A nanobody against a bacterial BrnT family toxin

Target, the BrnT family toxin: MEFEWSEEMRLSTLEVRGIDFVDMQDLFDGRLVLTYDSPRGAEQRWITIGKIDGKFYAVVWTVRIDRIRIISARRARHGEEGRYRMLYD

Starting nanobody: QVQLVESGGALVQPGGSLRLSCAASGFISGIDLISWYRQAPGKEREWVAAIYLDNGDTSYEDSVKGRFTISRDDARNTVYLQMNSLKPEDTAVYYCARFVVTFFVVAMYWGQGTQVTVSS

Predicted complex (target, then binder):
Amino acid sequence: MEFEWSEEMRLSTLEVRGIDFVDMQDLFDGRLVLTYDSPRGAEQRWITIGKIDGKFYAVVWTVRIDRIRIISARRARHGEEGRYRMLYD
Amino acid sequence: QVQLVESGGALVQPGGSLRLSCAASGFISGIDLISWYRQAPGKEREWVAAIYLDNGDTSYEDSVKGRFTISRDDARNTVYLQMNSLKPEDTAVYYCARFVVTFFVVAMYWGQGTQVTVSS
Repeated sequence: MEFEWSEEMRLSTLEVRGIDFVDMQDLFDGRLVLTYDSPRGAEQRWITIGKIDGKFYAVVWTVRIDRIRIISARRARHGEEGRYRMLYD
Repeated sequence: QVQLVESGGALVQPGGSLRLSCAASGFISGIDLISWYRQAPGKEREWVAAIYLDNGDTSYEDSVKGRFTISRDDARNTVYLQMNSLKPEDTAVYYCARFVVTFFVVAMYWGQGTQVTVSS
């Protein structure tokens, strides 16, 4: 699986939030996640909530022909983490 | 569970034709993208062609355009790669891949591959 992103957004997110898009690739390895539609205009987007090294993240992404484009990443909100745990724990 | 089963690999002569099949079982909500990749001995796996099953859009790697056609049969849940005007450089193991987006998982799944050999 190949990934792409805006390098400017990756560096900004790393600086501001301490989250590297490179590490968010782990959410797409077949592990259990929660994925919701997150459309923006005509572009189909998704938000995926999942666990990496004991911490919960939310990633907004879209698909291009042969790759995932990561758009943004943040820590999961309390309710998002709770829903994950209710379904899988 | 998503499963992929490739078939149709064979030995063919240069200029010949071959149709590969990828049977893709399992339900997909959202993105359902099926692609063909190939890997020649000693080389990295390379993308060949793709089809989006929701709208039928296709795309091809430049070296196969006009020779290969990706298509689908919705009734059989099968994607085909029709390969015409085959050349020795098309010799490779061909893999079917499916990009899966569900509520529970986002991942790419791979078949086991089917060998295509183009030789006199």

The site centred on the toxin's strands, including Leu34, Thr35, Tyr36, Trp46, Trp61, Val63 and Ile68, with helices supplying Phe28, Leu87 and Tyr88. The binder's CDR3 loop, from Phe99 to Met108, made most of the contacts, while its framework Trp47 lay against target loop residues Ile65 and Asp66. Numbering is sequential along each chain and follows no antibody scheme.

All structures and binding effects described here were computed, and none was measured. Each variant was built on and compared with the reference, meaning the best design up to that point.

1. The first variant had tyrosine in place of Phe99 and serine in place of Phe103. Phe99 had touched target Met1, Trp61, Val63 and Ile68; Phe103 had touched Leu34, Tyr36 and Leu87 and shared a backbone hydrogen bond with Thr35. Per the model, the pair probably impaired recognition, and it was set aside. No reliable complex emerged. A buried hydroxyl at 99 or the missing ring at 103 could have been responsible.

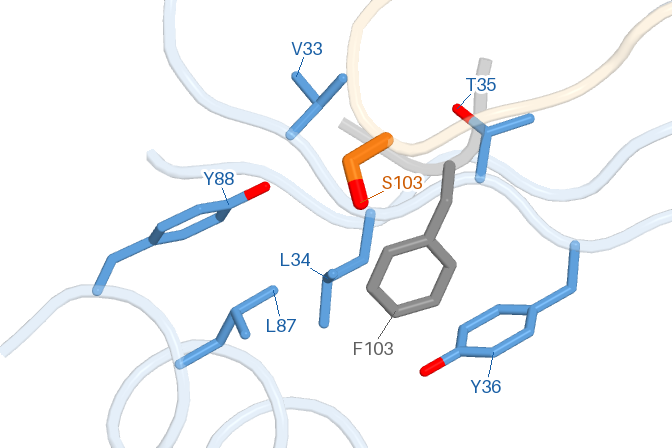
Serine (orange) in place of Phe103 (gray), with target residues including Leu34, Tyr36 and Leu87 in blue. These views use one predicted model apiece and draw its polar contacts as dashes; the description keeps to bonds found in a majority of the models.

2. Leucine in place of Ile31 came with glutamate in place of Phe103 and arginine in place of Phe104. Ile31, in CDR1, had touched target Trp46; Phe104 had met Tyr88 and bonded to the backbone of Val33. The variant likely ranked above the reference in predicted binding, and replaced it. Leu31 kept target Trp46, Glu103 kept Leu34 and the Thr35 bond, and Arg104 lay against Leu87 and Tyr88. Binder Val105 lost target Gly30. These contacts did not clearly explain the gain.

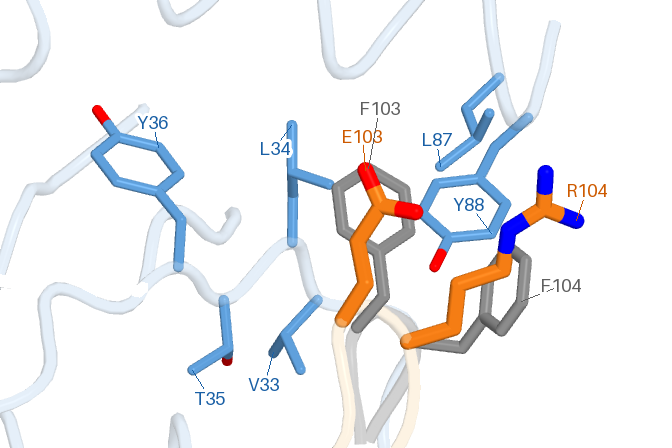
Glutamate in place of Phe103 and arginine in place of Phe104, near target Leu34, Leu87 and Tyr88.

3. This variant carried tryptophan in place of Thr102, which had grazed target Thr35, and phenylalanine in place of Arg104, which had met Leu87 and Tyr88. The mutations were predicted to yield a far looser binder and were dropped. The binding geometry was uncertain. Since the starting design had accommodated Phe104, the bulky tryptophan was the likelier cause.

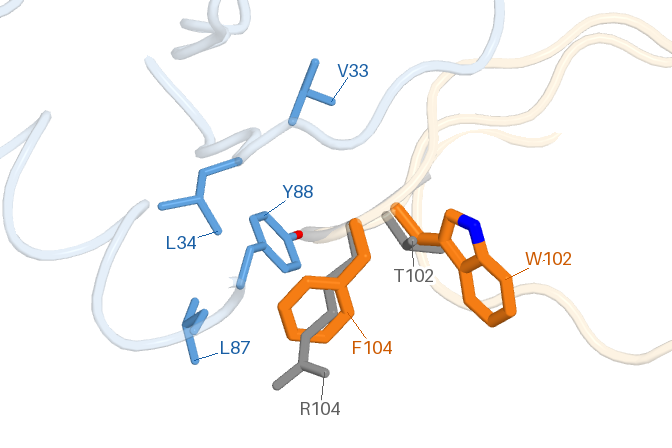
Phenylalanine in place of Arg104 and tryptophan in place of Thr102, with target Val33, Leu34, Leu87 and Tyr88.

4. Threonine in place of Ile28 accompanied isoleucine in place of Val105 and proline in place of Val106. Only Val106 had made steady contacts, with target Phe28, Thr35 and Trp61. By the model's account, recognition probably suffered severely, and the reference stood. The variant could not be placed with confidence. Proline restricts the backbone and lacks an amide hydrogen, so it may have distorted CDR3.

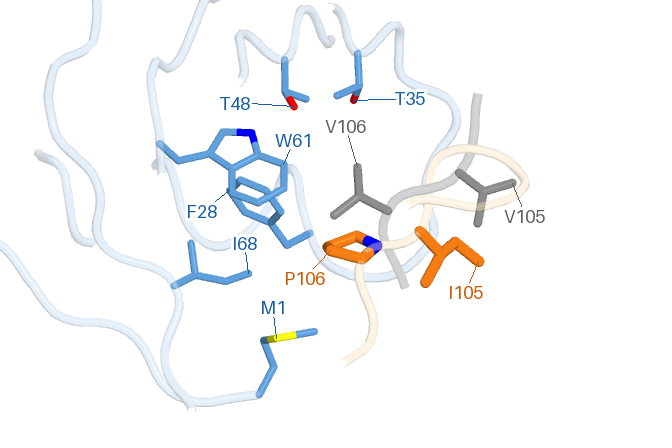
Proline in place of Val106 and isoleucine in place of Val105, with target Phe28, Thr35 and Trp61.

5. Leucine stood in place of Thr102, at the edge of target Thr35, and lysine in place of Arg104, beside Leu87 and Tyr88. The binder likely fell below the reference in predicted binding and was not kept. Leu102 still only brushed Thr35, and Lys104 retained Tyr88 alone. Lysine's shorter reach may have cost the Leu87 contact, while leucine added little.

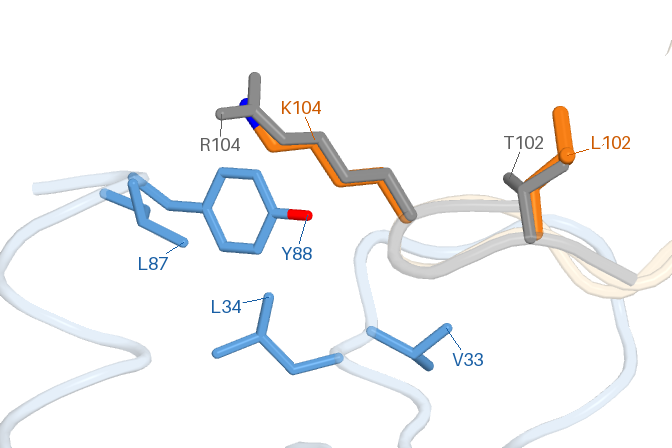
Lysine in place of Arg104 and leucine in place of Thr102, with target Leu87 and Tyr88.

6. Phenylalanine in place of Arg104 was paired with leucine in place of Val106. The arginine had touched target Leu87 and Tyr88, and the valine Phe28, Thr35 and Trp61. The pair yielded a tighter predicted binder, which became the reference. Phe104 now met target Leu34, and Leu106 sat among Phe28, Val33 and Trp61, although binder Tyr37 lost target Asp66 and Glu103 lost Leu34. The longer leucine plausibly filled this hydrophobic patch better, but its effect was not isolated.

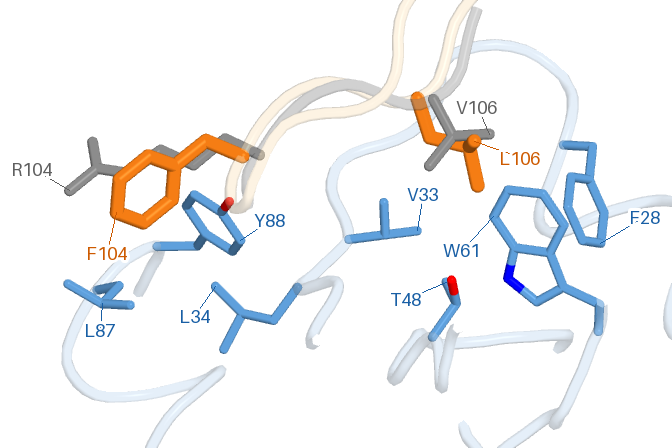
Leucine in place of Val106 and phenylalanine in place of Arg104, with target Phe28, Val33, Leu34 and Trp61.

7. Next came phenylalanine in place of Glu103, which had held only its backbone bond to target Thr35, and leucine in place of Phe104, which had touched Leu34. Per the model, these mutations probably enhanced recognition, and both were carried forward. Phe103 kept the bond and spread across target Leu34, Tyr36, Arg83 and Leu87. Leu104 met Tyr88, and binder Val101 gained Thr35. A ring probably suited this largely nonpolar surface better than a carboxylate did.

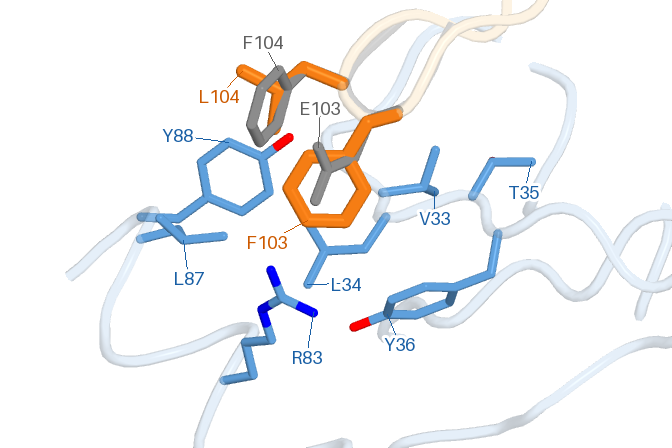
Phenylalanine in place of Glu103 and leucine in place of Phe104, with target Tyr36, Arg83, Leu87 and Tyr88.

8. Isoleucine was put in place of Val101, Thr102 and Leu106. On the target, Val101 had touched Thr35, Trp46 and Trp61, Thr102 had skimmed Thr35, and Leu106 had contacted Phe28, Val33, Thr48 and Trp61. The variant likely ranked far below the reference in computed binding and was discarded. No dependable pose was found. Three bulky, beta-branched side chains may have crowded the loop, though none could be singled out.

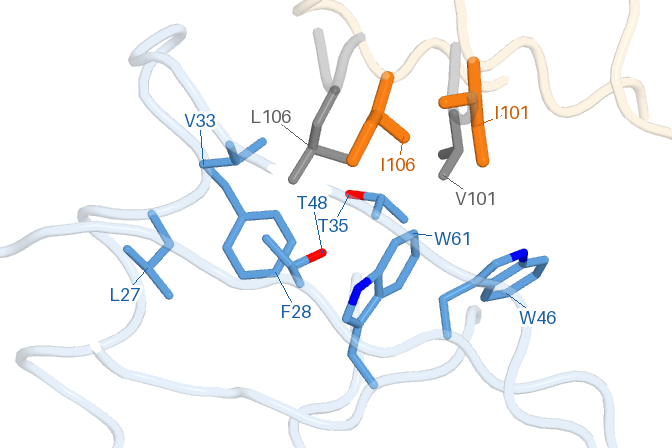
Isoleucine in place of Leu106 and Val101, with target Phe28, Trp46, Thr48 and Trp61.

9. Isoleucine in place of Phe99 was combined with valine in place of Met108. Both old residues had touched target Met1, and Phe99 also Trp61, Val63 and Ile68. The expected result was a much looser binder, so the reference remained. The model settled on no convincing arrangement. The smaller, branched side chains perhaps could not cover this hydrophobic patch.

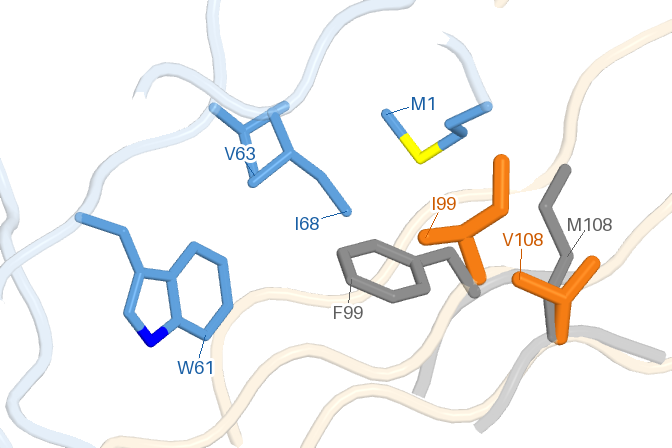
Isoleucine in place of Phe99 and valine in place of Met108, overlaid on the reference pose with target Met1, Trp61, Val63 and Ile68.

10. Tryptophan went in place of both Val101, which had adjoined target Thr35, Trp46 and Trp61, and Leu104, which had adjoined Tyr88. Modelled recognition was probably greatly impaired, and neither mutation was retained. New contacts could not be assigned reliably. Position 101 already lay against two target tryptophans and may have lacked room for a third.

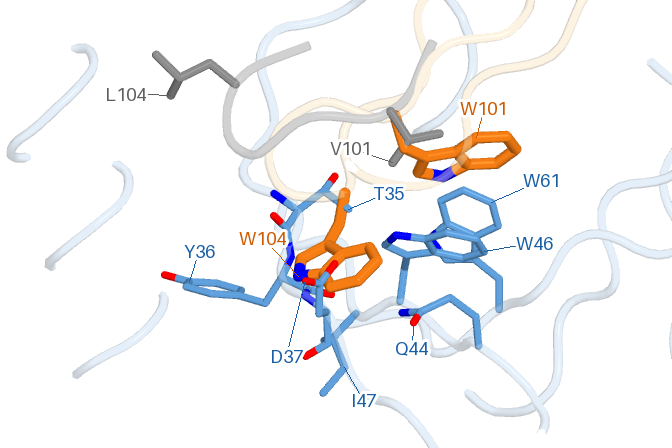
Tryptophan in place of Val101 and Leu104, overlaid on the reference pose with target Thr35, Trp46 and Trp61.

11. This variant had arginine in place of Leu104, isoleucine in place of Leu106 and glutamine in place of Met108. The old residues had touched target Tyr88, the Phe28 patch and Met1, respectively. It likely ranked below the reference as a predicted binder and was set aside. All three positions kept those partners and added hydrogen bonds to the target backbone, at Val33, Gly30 and Met1. However, binder Val101 lost Thr35 and Phe103 lost Arg83, suggesting that poorer packing outweighed the new bonds.

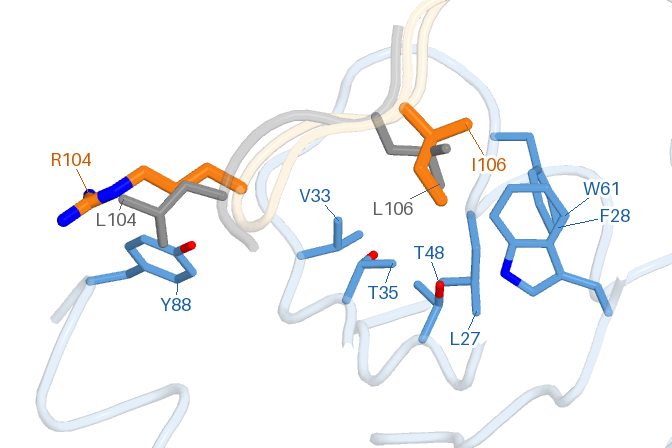
Isoleucine in place of Leu106 and arginine in place of Leu104, with target Phe28, Val33, Trp61 and Tyr88.

12. Isoleucine in place of Tyr52 joined methionine in place of Phe99 and tyrosine in place of Leu106. Tyr52, in CDR2, had lightly contacted target Val63 and Ile65, while the other two had occupied the patches around Trp61. The computation gave a far looser binder, which was dropped. Its position on the toxin was unresolved. Losing the ring at 99 or forcing a larger, more polar group into 106 could have explained this.

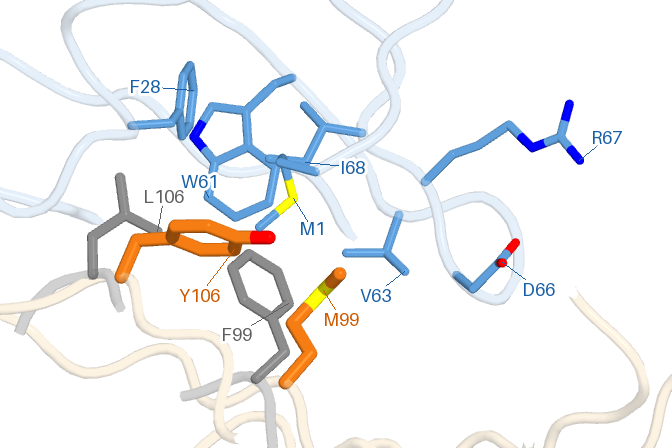
Tyrosine in place of Leu106 and methionine in place of Phe99, with target Phe28, Trp61, Val63 and Ile68.

13. Valine in place of the binder's Leu33 came with threonine in place of Phe103. Leu33, in CDR1, had grazed target Met1, Val63 and Ile65; Phe103 had covered Leu34, Tyr36, Arg83 and Leu87. Per the model, recognition probably declined, and the reference was unchanged. Thr103 kept only the backbone bond, the new valine had no stable partner, and binder Phe99 lost target Val63. Either shortened side chain could have cost useful packing.

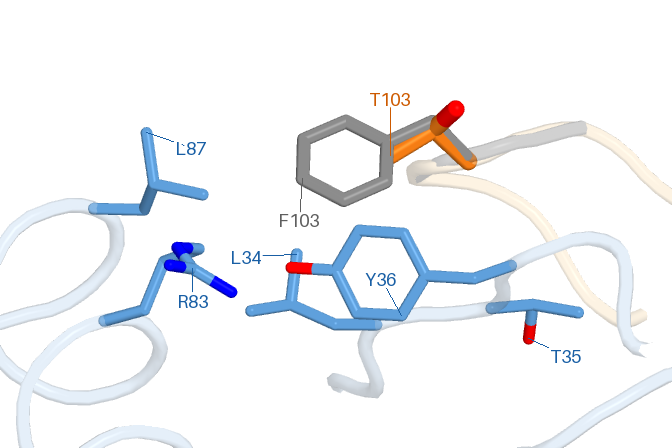
Threonine in place of Phe103, with target Leu34, Thr35, Tyr36, Arg83 and Leu87.

14. Valine stood in place of both Phe103, from the target's Tyr36 patch, and Leu106, from its Phe28 patch. The binder likely ranked far beneath the reference in predicted affinity and was not kept. Val103 retained just the backbone bond, and Val106 touched target Phe28, Thr35 and Trp61 but not Val33 or Thr48. Binder Tyr37 regained target Asp66, while Val101 lost Thr35. Shrinking two hydrophobic anchors together probably left too little surface buried.

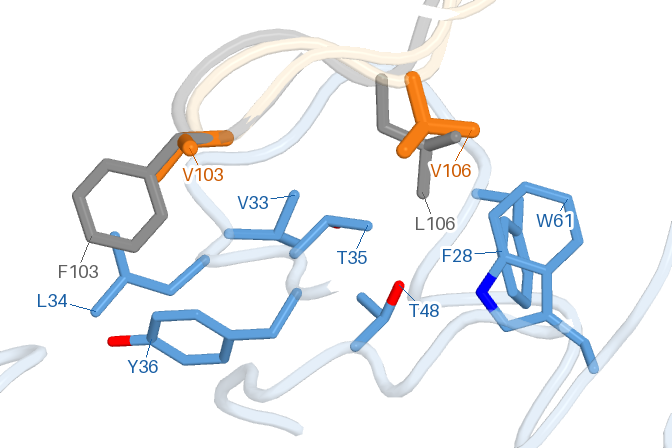
Valine in place of Leu106 and Phe103, with target Phe28, Leu34, Tyr36 and Trp61.

15. At the same two patches, glutamate went in place of Phe103 and isoleucine in place of Leu106. The mutations yielded a looser predicted binder and were discarded. Glu103 held only target Leu34 and the Thr35 bond, Ile106 only Phe28 and Trp61, and binder Val101 again lost Thr35. Thinner packing at both patches was the likely reason.

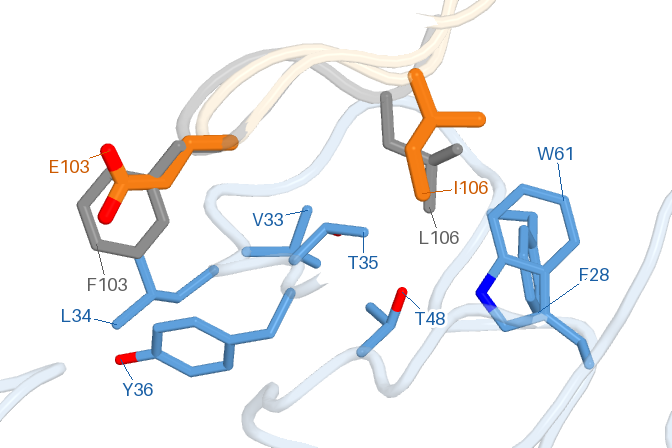
Isoleucine in place of Leu106 and glutamate in place of Phe103, with target Phe28, Leu34, Thr35 and Trp61.

16. Proline in place of Leu33 accompanied threonine in place of Ser59 and tyrosine in place of Phe103. Leu33 and Ser59 had made only glancing contacts around target Ile65, whereas Phe103 had covered the Tyr36 patch. The model indicated that recognition was probably much impaired, and the reference stood. No trustworthy complex was obtained. Proline may have distorted CDR1, or the tyrosine hydroxyl may have fitted poorly.

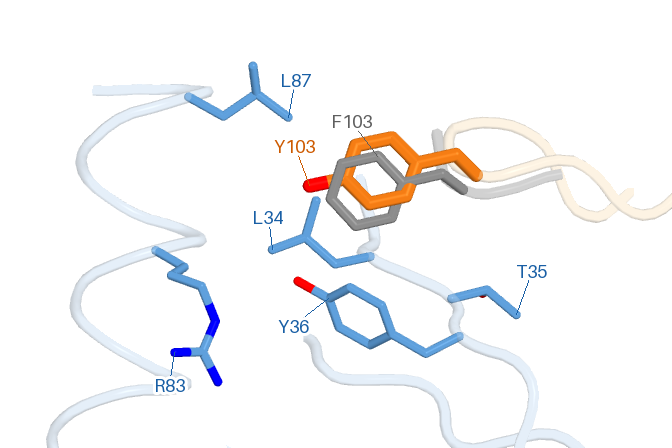
Tyrosine in place of Phe103, with target Leu34, Thr35, Tyr36, Arg83 and Leu87.

The best design overall was variant 7: QVQLVESGGALVQPGGSLRLSCAASGFISGLDLISWYRQAPGKEREWVAAIYLDNGDTSYEDSVKGRFTISRDDARNTVYLQMNSLKPEDTAVYYCARFVVTFLVLAMYWGQGTQVTVSS

It differed from the start by leucine in place of Ile31, Phe104 and Val106, with Phe103 restored along the way. It ranked far above the start in predicted binding, and its modelled interface was moderately confident.

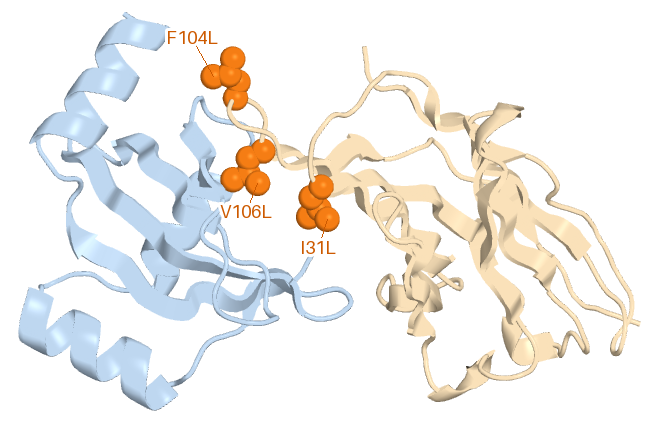
The whole final complex, with the target pale blue, the binder pale orange and side chains that differ from the start as orange spheres.

The predictions favored a hydrophobic CDR3 with closely matched side-chain sizes. They preferred phenylalanine at 99, against target Met1, Trp61, Val63 and Ile68; a compact valine at 101, beside Trp46 and Trp61; phenylalanine at 103, covering Leu34, Tyr36, Arg83 and Leu87 with its backbone bonded to Thr35; and leucine at 106, among Phe28, Val33, Thr48 and Trp61. Around this core, binder Leu31 met target Trp46, Trp47 met Ile65 and Asp66, Leu104 met Tyr88, and Met108 met Met1. Position 104 appeared adaptable, since arginine, phenylalanine and leucine each occurred in an improved variant.

The predictions disfavored variants with proline at 33 or 106, larger residues at 101 or 102, small residues at 103, or replacements for Phe99, Leu106 or Met108. Extra hydrogen bonds did not ensure a gain. Because every variant combined mutations, these preferences for individual positions remained inferences.